# Mutating a minibinder against an archaeal HTH hxlR-type protein

The target was an HTH hxlR-type domain-containing protein from unclassified Euryarchaeota.

Target sequence: MKAEFVELIGKQHTLRVLFTLRVTGPQRFGELQKALGMNPAQLDRALKWLQERVYILAKTMPKRGHSVVVTYELGRRGAAFLDAFDSFVQGADKRRDVLGERPVQELVTLAA

Starting binder sequence: MDKEELLQALVETIVNHEFEDEEDLEMYLMAYLAAGIFIGKLDPREAFRDLMENEEAKRKLEENSPDAEEIAEEIVEELERQ

Co-folded model of the target and the binder:
């Protein structure tokens, strides 16, 4: 039971990436790495998983000279995914509030 | 909310959702299962079993995809994968 929560947050970090991009807007790899505290291999796997499902988009923008900038941004599918996720959590919060239980939204905030 | 109540919420959410197509079904089912796991109340394998045993939920998913059970199984495997 408690292992499932940790696995979603701790293993693939895909939810953390999605939430971060929704809050920050487009980000470079290094900016995401710093914000999330992930090593490069962890972040690369998470980004590939999300790109394969079109939850995020990788955009390239040429800079003058030979370098390019790659940014990652939340895709329409990723936004819809997070909206559905939040809607379920908010529904649970309304029921927990009626029962006098601690809001689930506080747990989401702590995980971010 | 205990595990039984959370599972019932999952069933009600699925039954009342207006899915547009199979891709839409896959995305929303994954999102709802992930949310249930995130708040620490659902085991994905138990949730899948209970969802497929609920005739109303099963019918809803199957009317939106003839492969709904296979799609749900793949989602559970992804959510369990390390």
């Amino acid at each position: 039971m408690k292992a499932e929560f940790v696995e979603l947050i701790g293993k693939q970090h895909t939810l953390r990436v999605l939430f971060t991009l929704r809050v920050t807007g487009p980000q470079r790899f290094g900016e995401l790495q710093k914000a999330l505290g992930m090593n490069p291999a962890q972040l690369d796997r998470a980004l590939k998983w999300l790109q394969e499902r079109v939850y995020i988009l990788a955009k390239t923008m040429p800079k003058r000279g030979h370098s390019v900038v790659v940014t990652y941004e939340l895709g329409r599918r990723g936004a819809a995914f997070l909206d559905a996720f939040d809607s379920f959590v908010q529904g649970a919060d309304k029921r927990r509030d009626v029962l006098g239980e601690r809001p689930v939204q506080e747990l989401v905030t702590l995980a971010a | 909310m205990d595990k039984e109540e959370l599972l019932q919420a999952l069933v009600e959410t699925i039954v009342n959702h207006e899915f547009e197509d199979e891709e839409d079904l896959e995305m929303y089912l994954m999102a709802y299962l992930a949310a249930g796991i995130f708040i620490g109340k659902l085991d994905p394998r138990e949730a899948f079993r209970d969802l497929m045993e609920n005739e109303e939920a099963k019918r809803k998913l199957e009317e939106n995809s003839p492969d709904a059970e296979e799609i749900a199984e793949e989602i559970v495997e992804e959510l369990e994968r390390q």

All structures and binding changes described here were computed, and none was checked by experiment.

## Trial 1: A9V+E78I

Binder Ala9, in helix 1, lay against target Phe88, while Glu78, in helix 5, hydrogen-bonded to target Trp49 and formed a salt bridge with Arg53. Predicted affinity fell. Val9 added contact with target Arg95, whereas Ile78 still touched Trp49 but lost both polar interactions. That loss may have contributed, though the mutations were not separated.

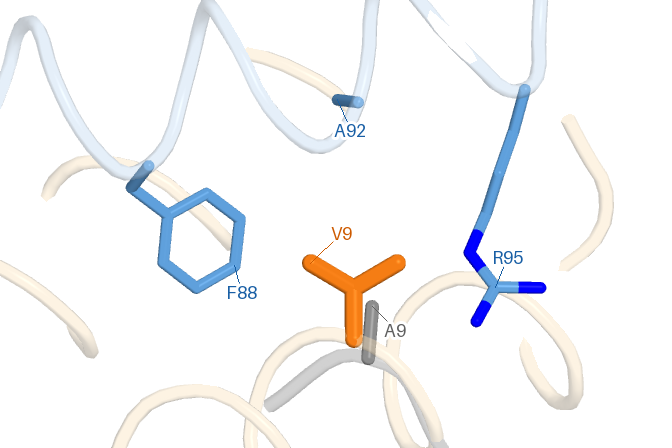
A9V near target Phe88, Ala92 and Arg95, with the old side chain gray, the new one orange and target residues blue. Here and below, any dashes link polar atoms that lie close in one sampled model; the discussion ignores those that don't recur across predictions.

## Trial 2: A9L+A35P

Binder Ala9 touched target Phe88, and Ala35, in helix 2, sat against Phe85 and Phe88. The calculation strongly disfavored the pair and gave no reliable binding geometry. Proline lacks the backbone NH that a helix uses for hydrogen bonding, making it a plausible cause.

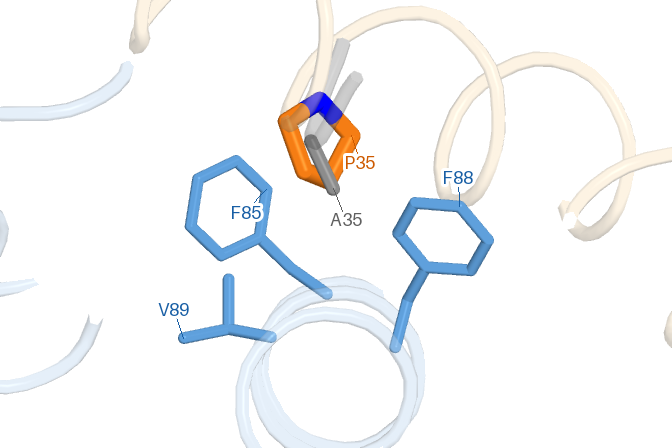
A35P laid onto the earlier pose, beside target Phe85, Phe88 and Val89.

## Trial 3: D2T

Asp2, in the binder's N-terminal loop, had no persistent target contact. Predicted affinity rose, and this variant became the current lead. Thr2 made no lasting contact either, but the binder shifted: its Glu23 gained a backbone hydrogen bond with target Arg77, Glu26 paired with target Arg53, and Met27 reached target Tyr55. The benefit was presumably indirect.

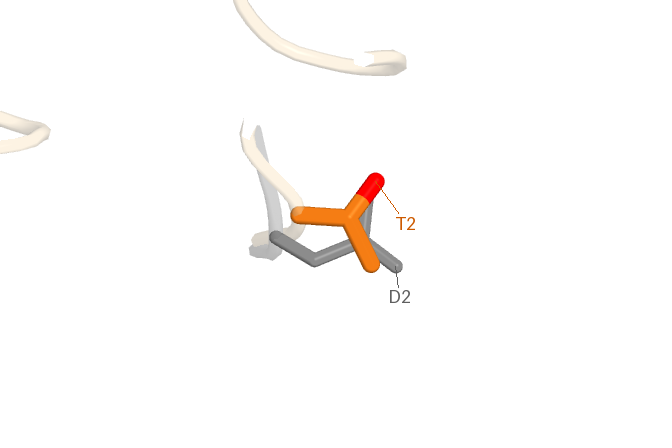
D2T, with no target residue near enough to draw.

## Trial 4: Y32F+F38L

In binder helix 2, Tyr32 touched target Ala84 and Phe88, while Phe38 lay among target Phe5, Leu8, Ile9, Phe85, Val104 and Val108. The variant scored about level with the current lead and was not kept. Phe32 retained only Phe88, and Leu38 only Phe85. New helix 1 contacts in a shifted pose may have offset the losses.

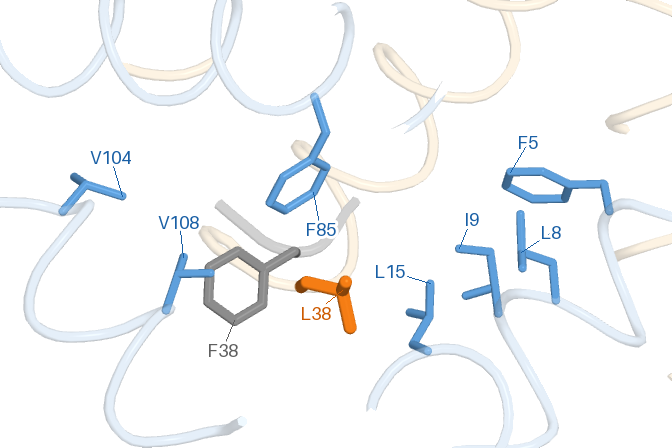
F38L with target residues including Phe5, Ile9, Phe85 and Val108.

## Trial 5: M30S

Binder Met30, in helix 2, rested against target Trp49 and Phe81. Predicted affinity was essentially unchanged, so methionine stayed. Ser30 touched target Phe5, and the binder moved so that its Glu26 hydrogen-bonded to the backbone of target Ala3, perhaps compensating for lost hydrophobic packing.

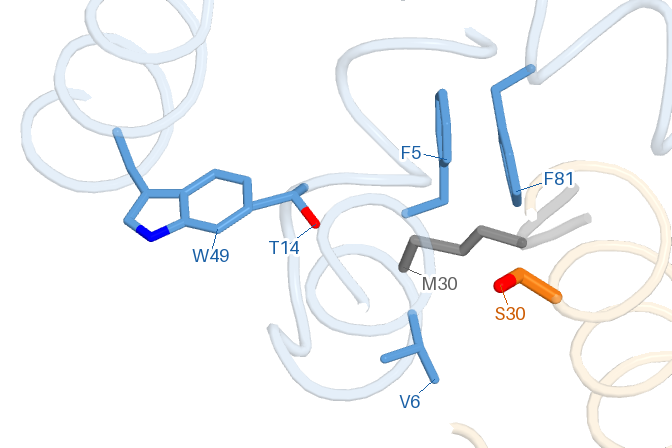
M30S near target Phe5, Trp49 and Phe81.

## Trial 6: M27W+Y32Q

On binder helix 2, Met27 contacted target Tyr55, Arg77, Ala80 and Phe81, and Tyr32 contacted target Ala84 and Phe88. The pair was computed to be highly unfavorable, and the binder could not be placed with confidence. Tryptophan may have been too bulky, or glutamine too polar beside Phe88.

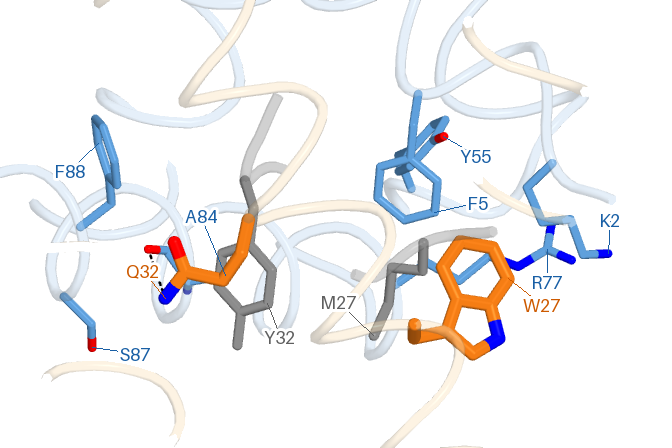
M27W+Y32Q near target Tyr55, Arg77, Ala84 and Phe88.

## Trial 7: E5A+L6M

In binder helix 1, Glu5 had no stable partner and Leu6 touched target Phe88. Predicted affinity fell sharply. Met6 still reached Phe88 and Ala5 grazed target Arg95, but the pose moved, separating binder Met1 from Arg95 and binder Met27 from target Tyr55. Removing a negative charge near Arg95 may also have mattered.

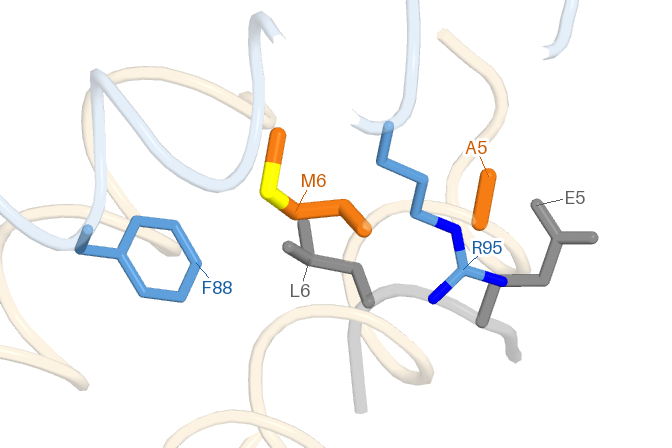
E5A+L6M beside target Phe88 and Arg95.

## Trial 8: A34L+I39M+R59E+E78V

In binder helix 2, Ala34 touched target Phe85, and Ile39 touched target Phe88 and Val89. Arg59, in helix 4, had no regular partner, while Glu78 now met target Arg45 and Trp49. The calculation favored the set, and all four were carried forward.

In a shifted pose, Leu34 reached target Ile9, Leu15 and Phe81, Met39 met target Val89 and Val104, and Val78 met target Val6 and Ile9. Glu59 stayed out of the interface. Better coverage of this nonpolar surface probably helped, but no single mutation could be credited.

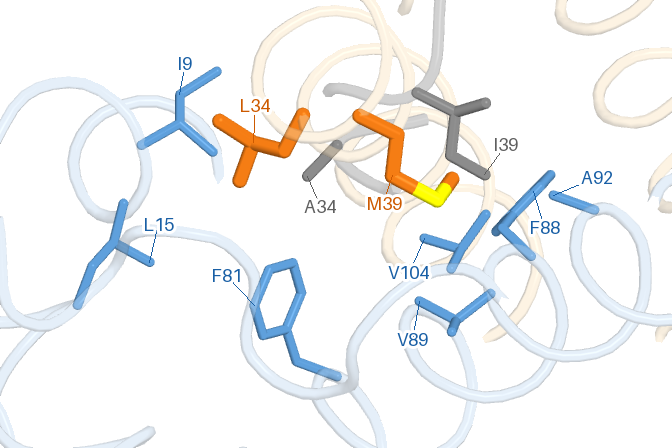
A34L+I39M among target Ile9, Leu15, Phe81, Val89 and Val104.

## Trial 9: E26D+L34F

Binder Glu26, in helix 2, lay against target Phe5, and Leu34 against target Ile9, Leu15 and Phe81. This variant scored far below the current lead. No dependable complex emerged to show why. Aspartate's shorter reach or the added ring could each have disturbed the fit.

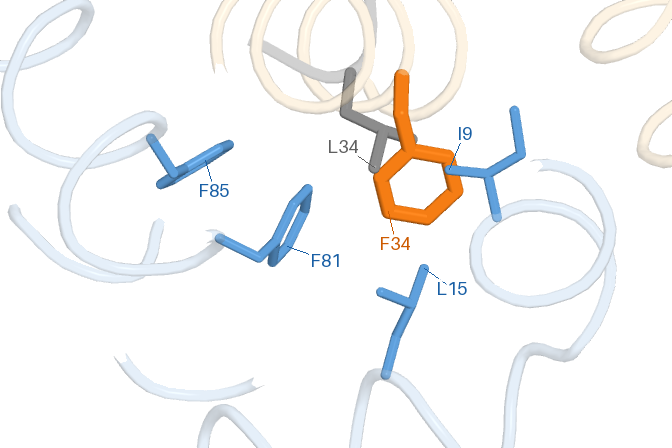
L34F laid onto the earlier pose, among target Ile9, Leu15, Phe81 and Phe85.

## Trial 10: A9Y

Binder Ala9 now touched target Arg95. The mutation was expected to hurt badly. Tyr9 reached target Phe88, Gly91 and Ala92, but binder Glu12 lost its salt bridge to Arg95, and binder Met1 lost target Arg96 and Glu101. In this background, accommodating the ring apparently cost more than its packing repaid.

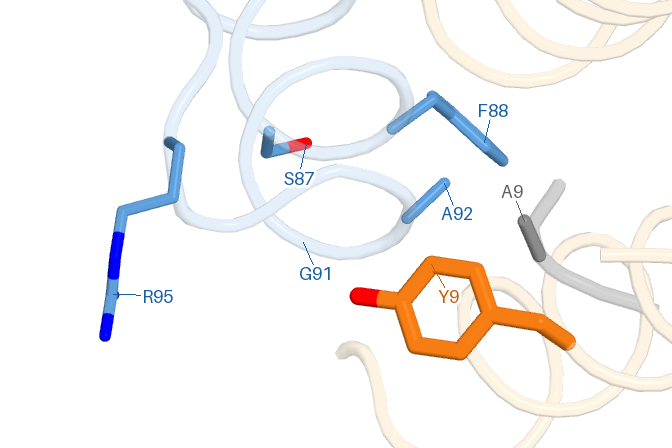
A9Y near target Phe88, Gly91, Ala92 and Arg95.

## Trial 11: Q8R+L10R+T13G+I75V

In binder helix 1, Gln8 brushed target Arg95, Leu10 touched target Phe88, and Thr13 touched target Ser87 and Phe88. Ile75, in helix 5, met target Ile9. Predicted affinity fell steeply, and the binding mode became uncertain. Charge at a hydrophobic contact and a helix-weakening glycine were both plausible liabilities.

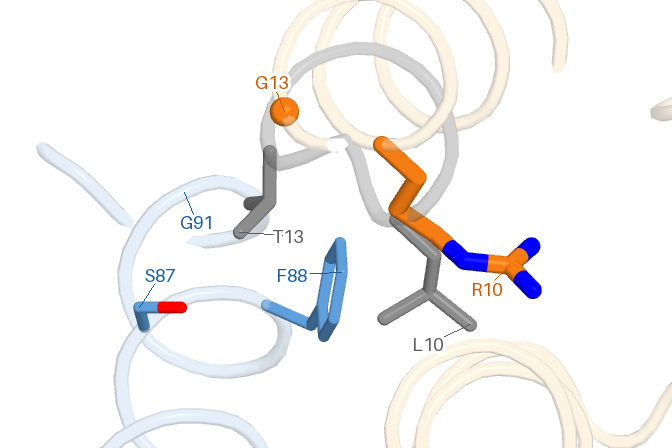
L10R+T13G near target Ser87, Phe88 and Gly91.

## Trial 12: Y32M

Binder Tyr32 leaned on target Phe88. Its replacement was strongly disfavored by the calculation, which found no convincing pose. Phenylalanine here had been tolerated in a double mutant, while the glutamine variant had fared badly, suggesting that this position needed an aromatic ring.

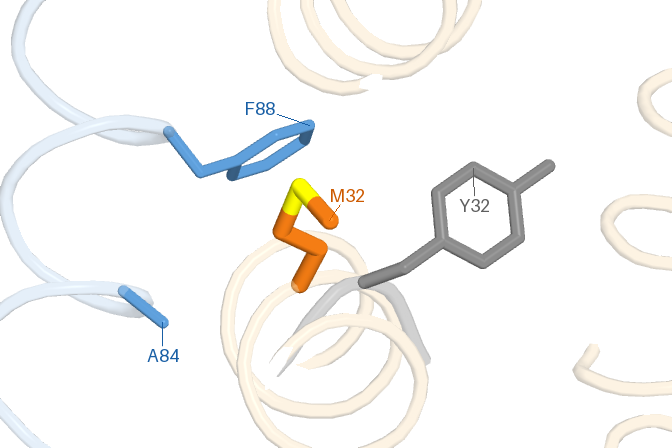
Y32M beside target Ala84 and Phe88.

## Trial 13: A9Y+D21S+M30S+K41I

Binder Ala9 touched target Arg95, and Met30 touched target Phe5, Ile9 and Phe81. The binder's loop residues Asp21 and Lys41 had no consistent contacts. Predicted affinity rose, making this the current lead.

Tyr9 spanned target Phe88, Gly91, Ala92 and, unlike in trial 10, Arg95. Ser30 kept Phe5 and Ile9, and neither loop position engaged the target. Alone, A9Y had been very unfavorable, and M30S had been neutral in an earlier background. Perhaps the smaller residue 30 let the binder settle around the tyrosine, although the loop mutations could also have contributed.

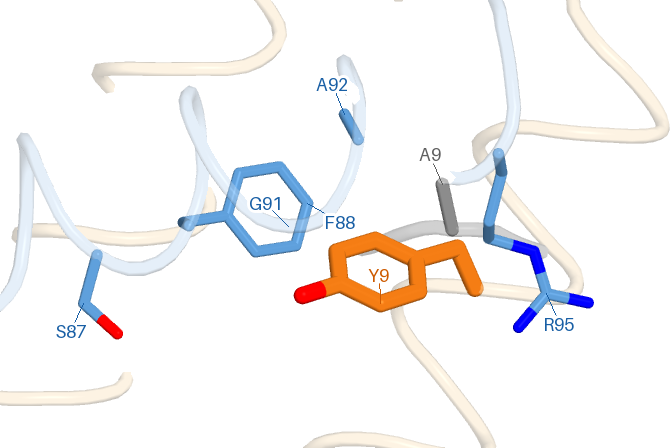
A9Y with target Ser87, Phe88, Gly91, Ala92 and Arg95.

## Trial 14: I37Y+E74A

Binder Ile37, in helix 2, had no lasting target contact, and Glu74, in helix 5, only skimmed target Ala3 and Val6. The pair was computed to be favorable and was kept. Tyr37 found no stable partner, Ala74 grazed Val6, and binder Leu34 regained target Ile9. These small changes did not clearly explain the gain.

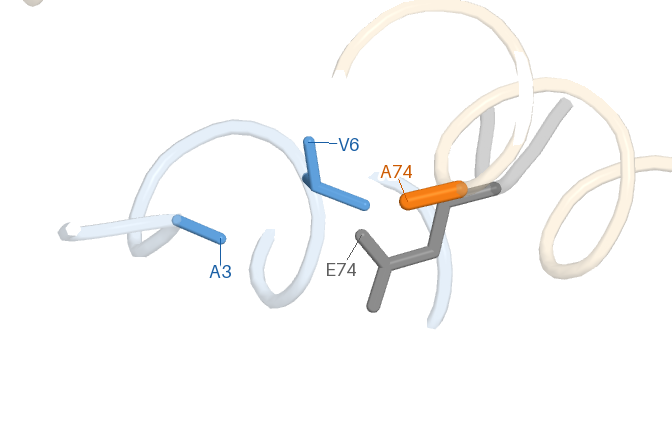
E74A near target Ala3 and Val6.

## Trial 15: L34Y

Binder Leu34 sat among target Ile9, Leu15, Phe81 and Phe85. Predicted affinity held about steady, and leucine was retained. Tyr34 exchanged Phe81 for target Phe19, so the site seemed to accept a ring without rewarding it. That cast some suspicion on E26D in trial 9.

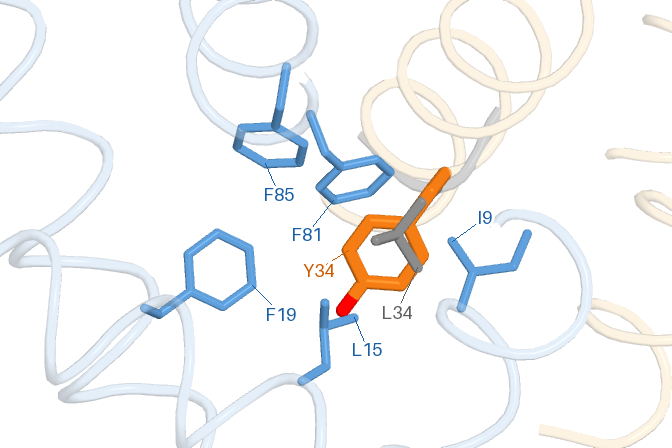
L34Y among target Ile9, Leu15, Phe19, Phe81 and Phe85.

## Trial 16: L10K

Binder Leu10 packed against target Phe88. The lysine variant scored far below the current lead. Lys10 still touched the ring, but binder Leu6 lost it, and the salt bridge from binder Glu12 to target Arg95 disappeared. A positive charge probably suited this nonpolar spot poorly, consistent with the arginine in trial 11.

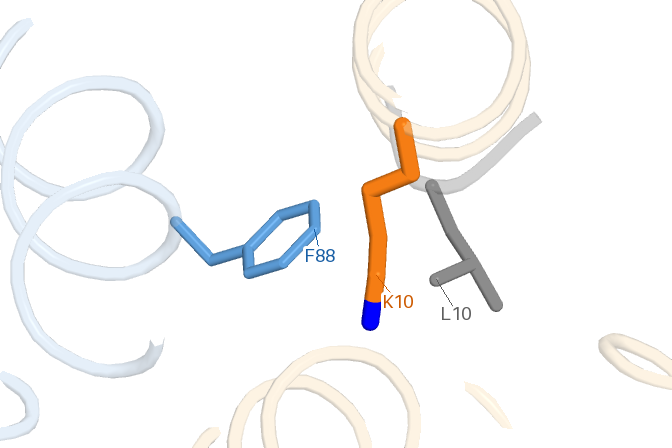
L10K beside target Phe88.

## Trial 17: E5A+S30T+L34F+A35P

Binder Glu5 lightly contacted target Arg95 and Leu99. Along helix 2, Ser30 touched target Phe5 and Ile9, Leu34 met target Ile9, Leu15, Phe81 and Phe85, and Ala35 faced target Phe85 and Phe88. The combination was expected to hurt severely.

Thr30, Phe34 and Pro35 reached target Phe81, Phe19 and Val89, respectively, and Ala5 grazed target Val98, but binder Phe38 lost Phe85. Proline may have distorted the helix, although E5A and L34F had also appeared in earlier disfavored variants.

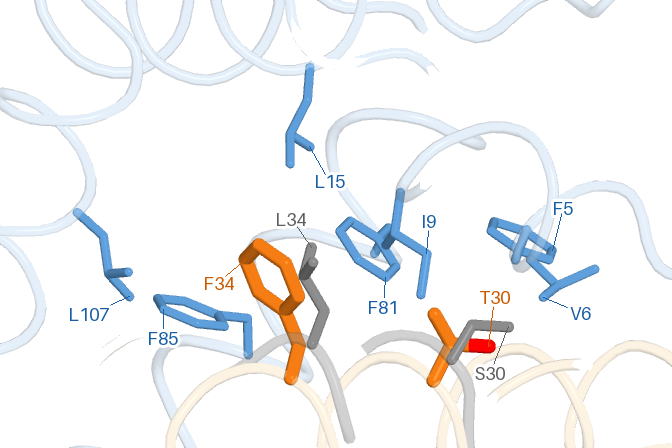
S30T+L34F near target Phe5, Ile9, Leu15, Phe81 and Phe85.

## Trial 18: A35Y

The methyl group of binder Ala35 fitted against target Phe85 and Phe88. A large fall in predicted affinity followed the mutation. Tyr35 added target Val89, but binder Met1 and Tyr9 lost target Arg95, and binder Leu6 lost Phe88. The extra bulk likely pushed helix 1 out of position.

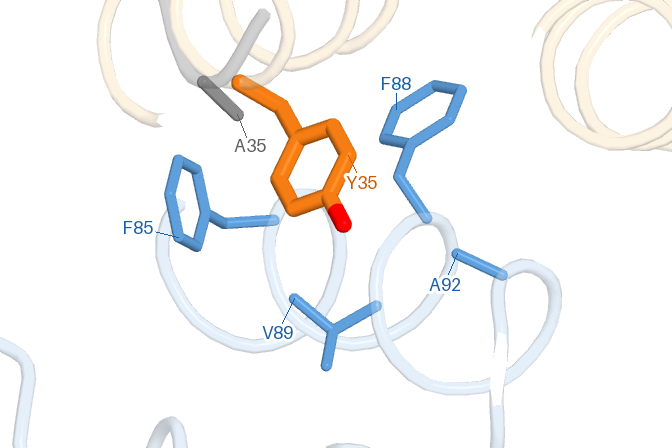
A35Y beside target Phe85, Phe88, Val89 and Ala92.

## Trial 19: E12R+E26R

Binder Glu12, in helix 1, formed a salt bridge with target Arg95. Binder Glu26 touched target Ala3, Phe5 and Val6 and hydrogen-bonded to the backbone of Glu4, Phe5 and Val6. The charge reversals were computed to be very unfavorable, leaving no trustworthy pose. Arg12 would be expected to repel Arg95, and Arg26 could not accept hydrogen bonds from the exposed NH groups at the start of the target helix.

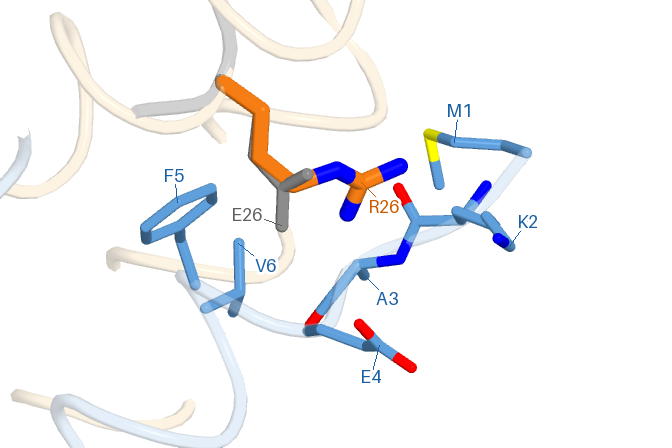
E26R laid onto the earlier pose, near target Ala3, Glu4, Phe5 and Val6.

## The final design and what the target wants

The best design came from trial 14 and carried D2T+A9Y+D21S+M30S+A34L+I37Y+I39M+K41I+R59E+E74A+E78V. Its predicted affinity was far above that of the starting binder, and its interface was modelled with confidence.

Final binder sequence: MTKEELLQYLVETIVNHEFESEEDLEMYLSAYLLAGYFMGILDPREAFRDLMENEEAKEKLEENSPDAEEIAEAIVEVLERQ

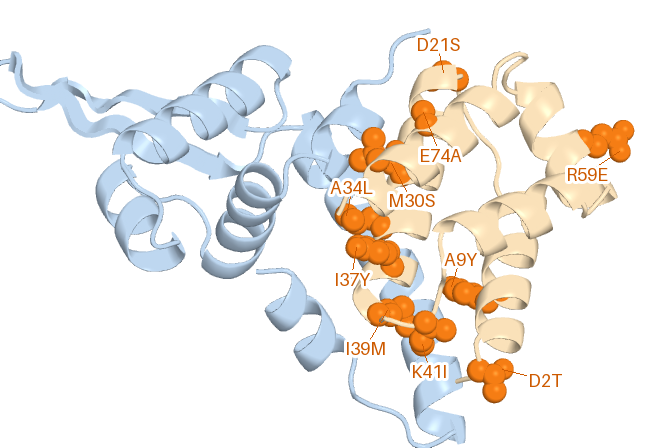
The final complex, with the target pale blue, the binder pale orange and side chains that differ from the start as orange spheres.

The predictions favored a broad hydrophobic face centered on binder helix 2. Met27, Ala31, Leu34, Ala35 and Phe38 covered the surface around target Phe81 and Phe85, while binder Ile75, Val78 and Leu79 gathered around target Ile9. Binder position 34 accepted leucine or tyrosine, position 35 did best as alanine, and position 32 appeared to need an aromatic ring. From helix 1, Leu6 and Leu10 packed against target Phe88, as did Tyr9, which was favored only alongside other mutations that included a small serine at position 30.

At the edges, the preferred models used acidic binder residues: Glu12 against target Arg95, Glu23 against target Arg77, and Glu26 capping the target's first helix. The calculations argued against positive charge at binder position 10, methionine at 32 and bulk at 35. On the less direct evidence of combined mutations, they also discouraged proline at 35 and reversing the charges at 12 and 26.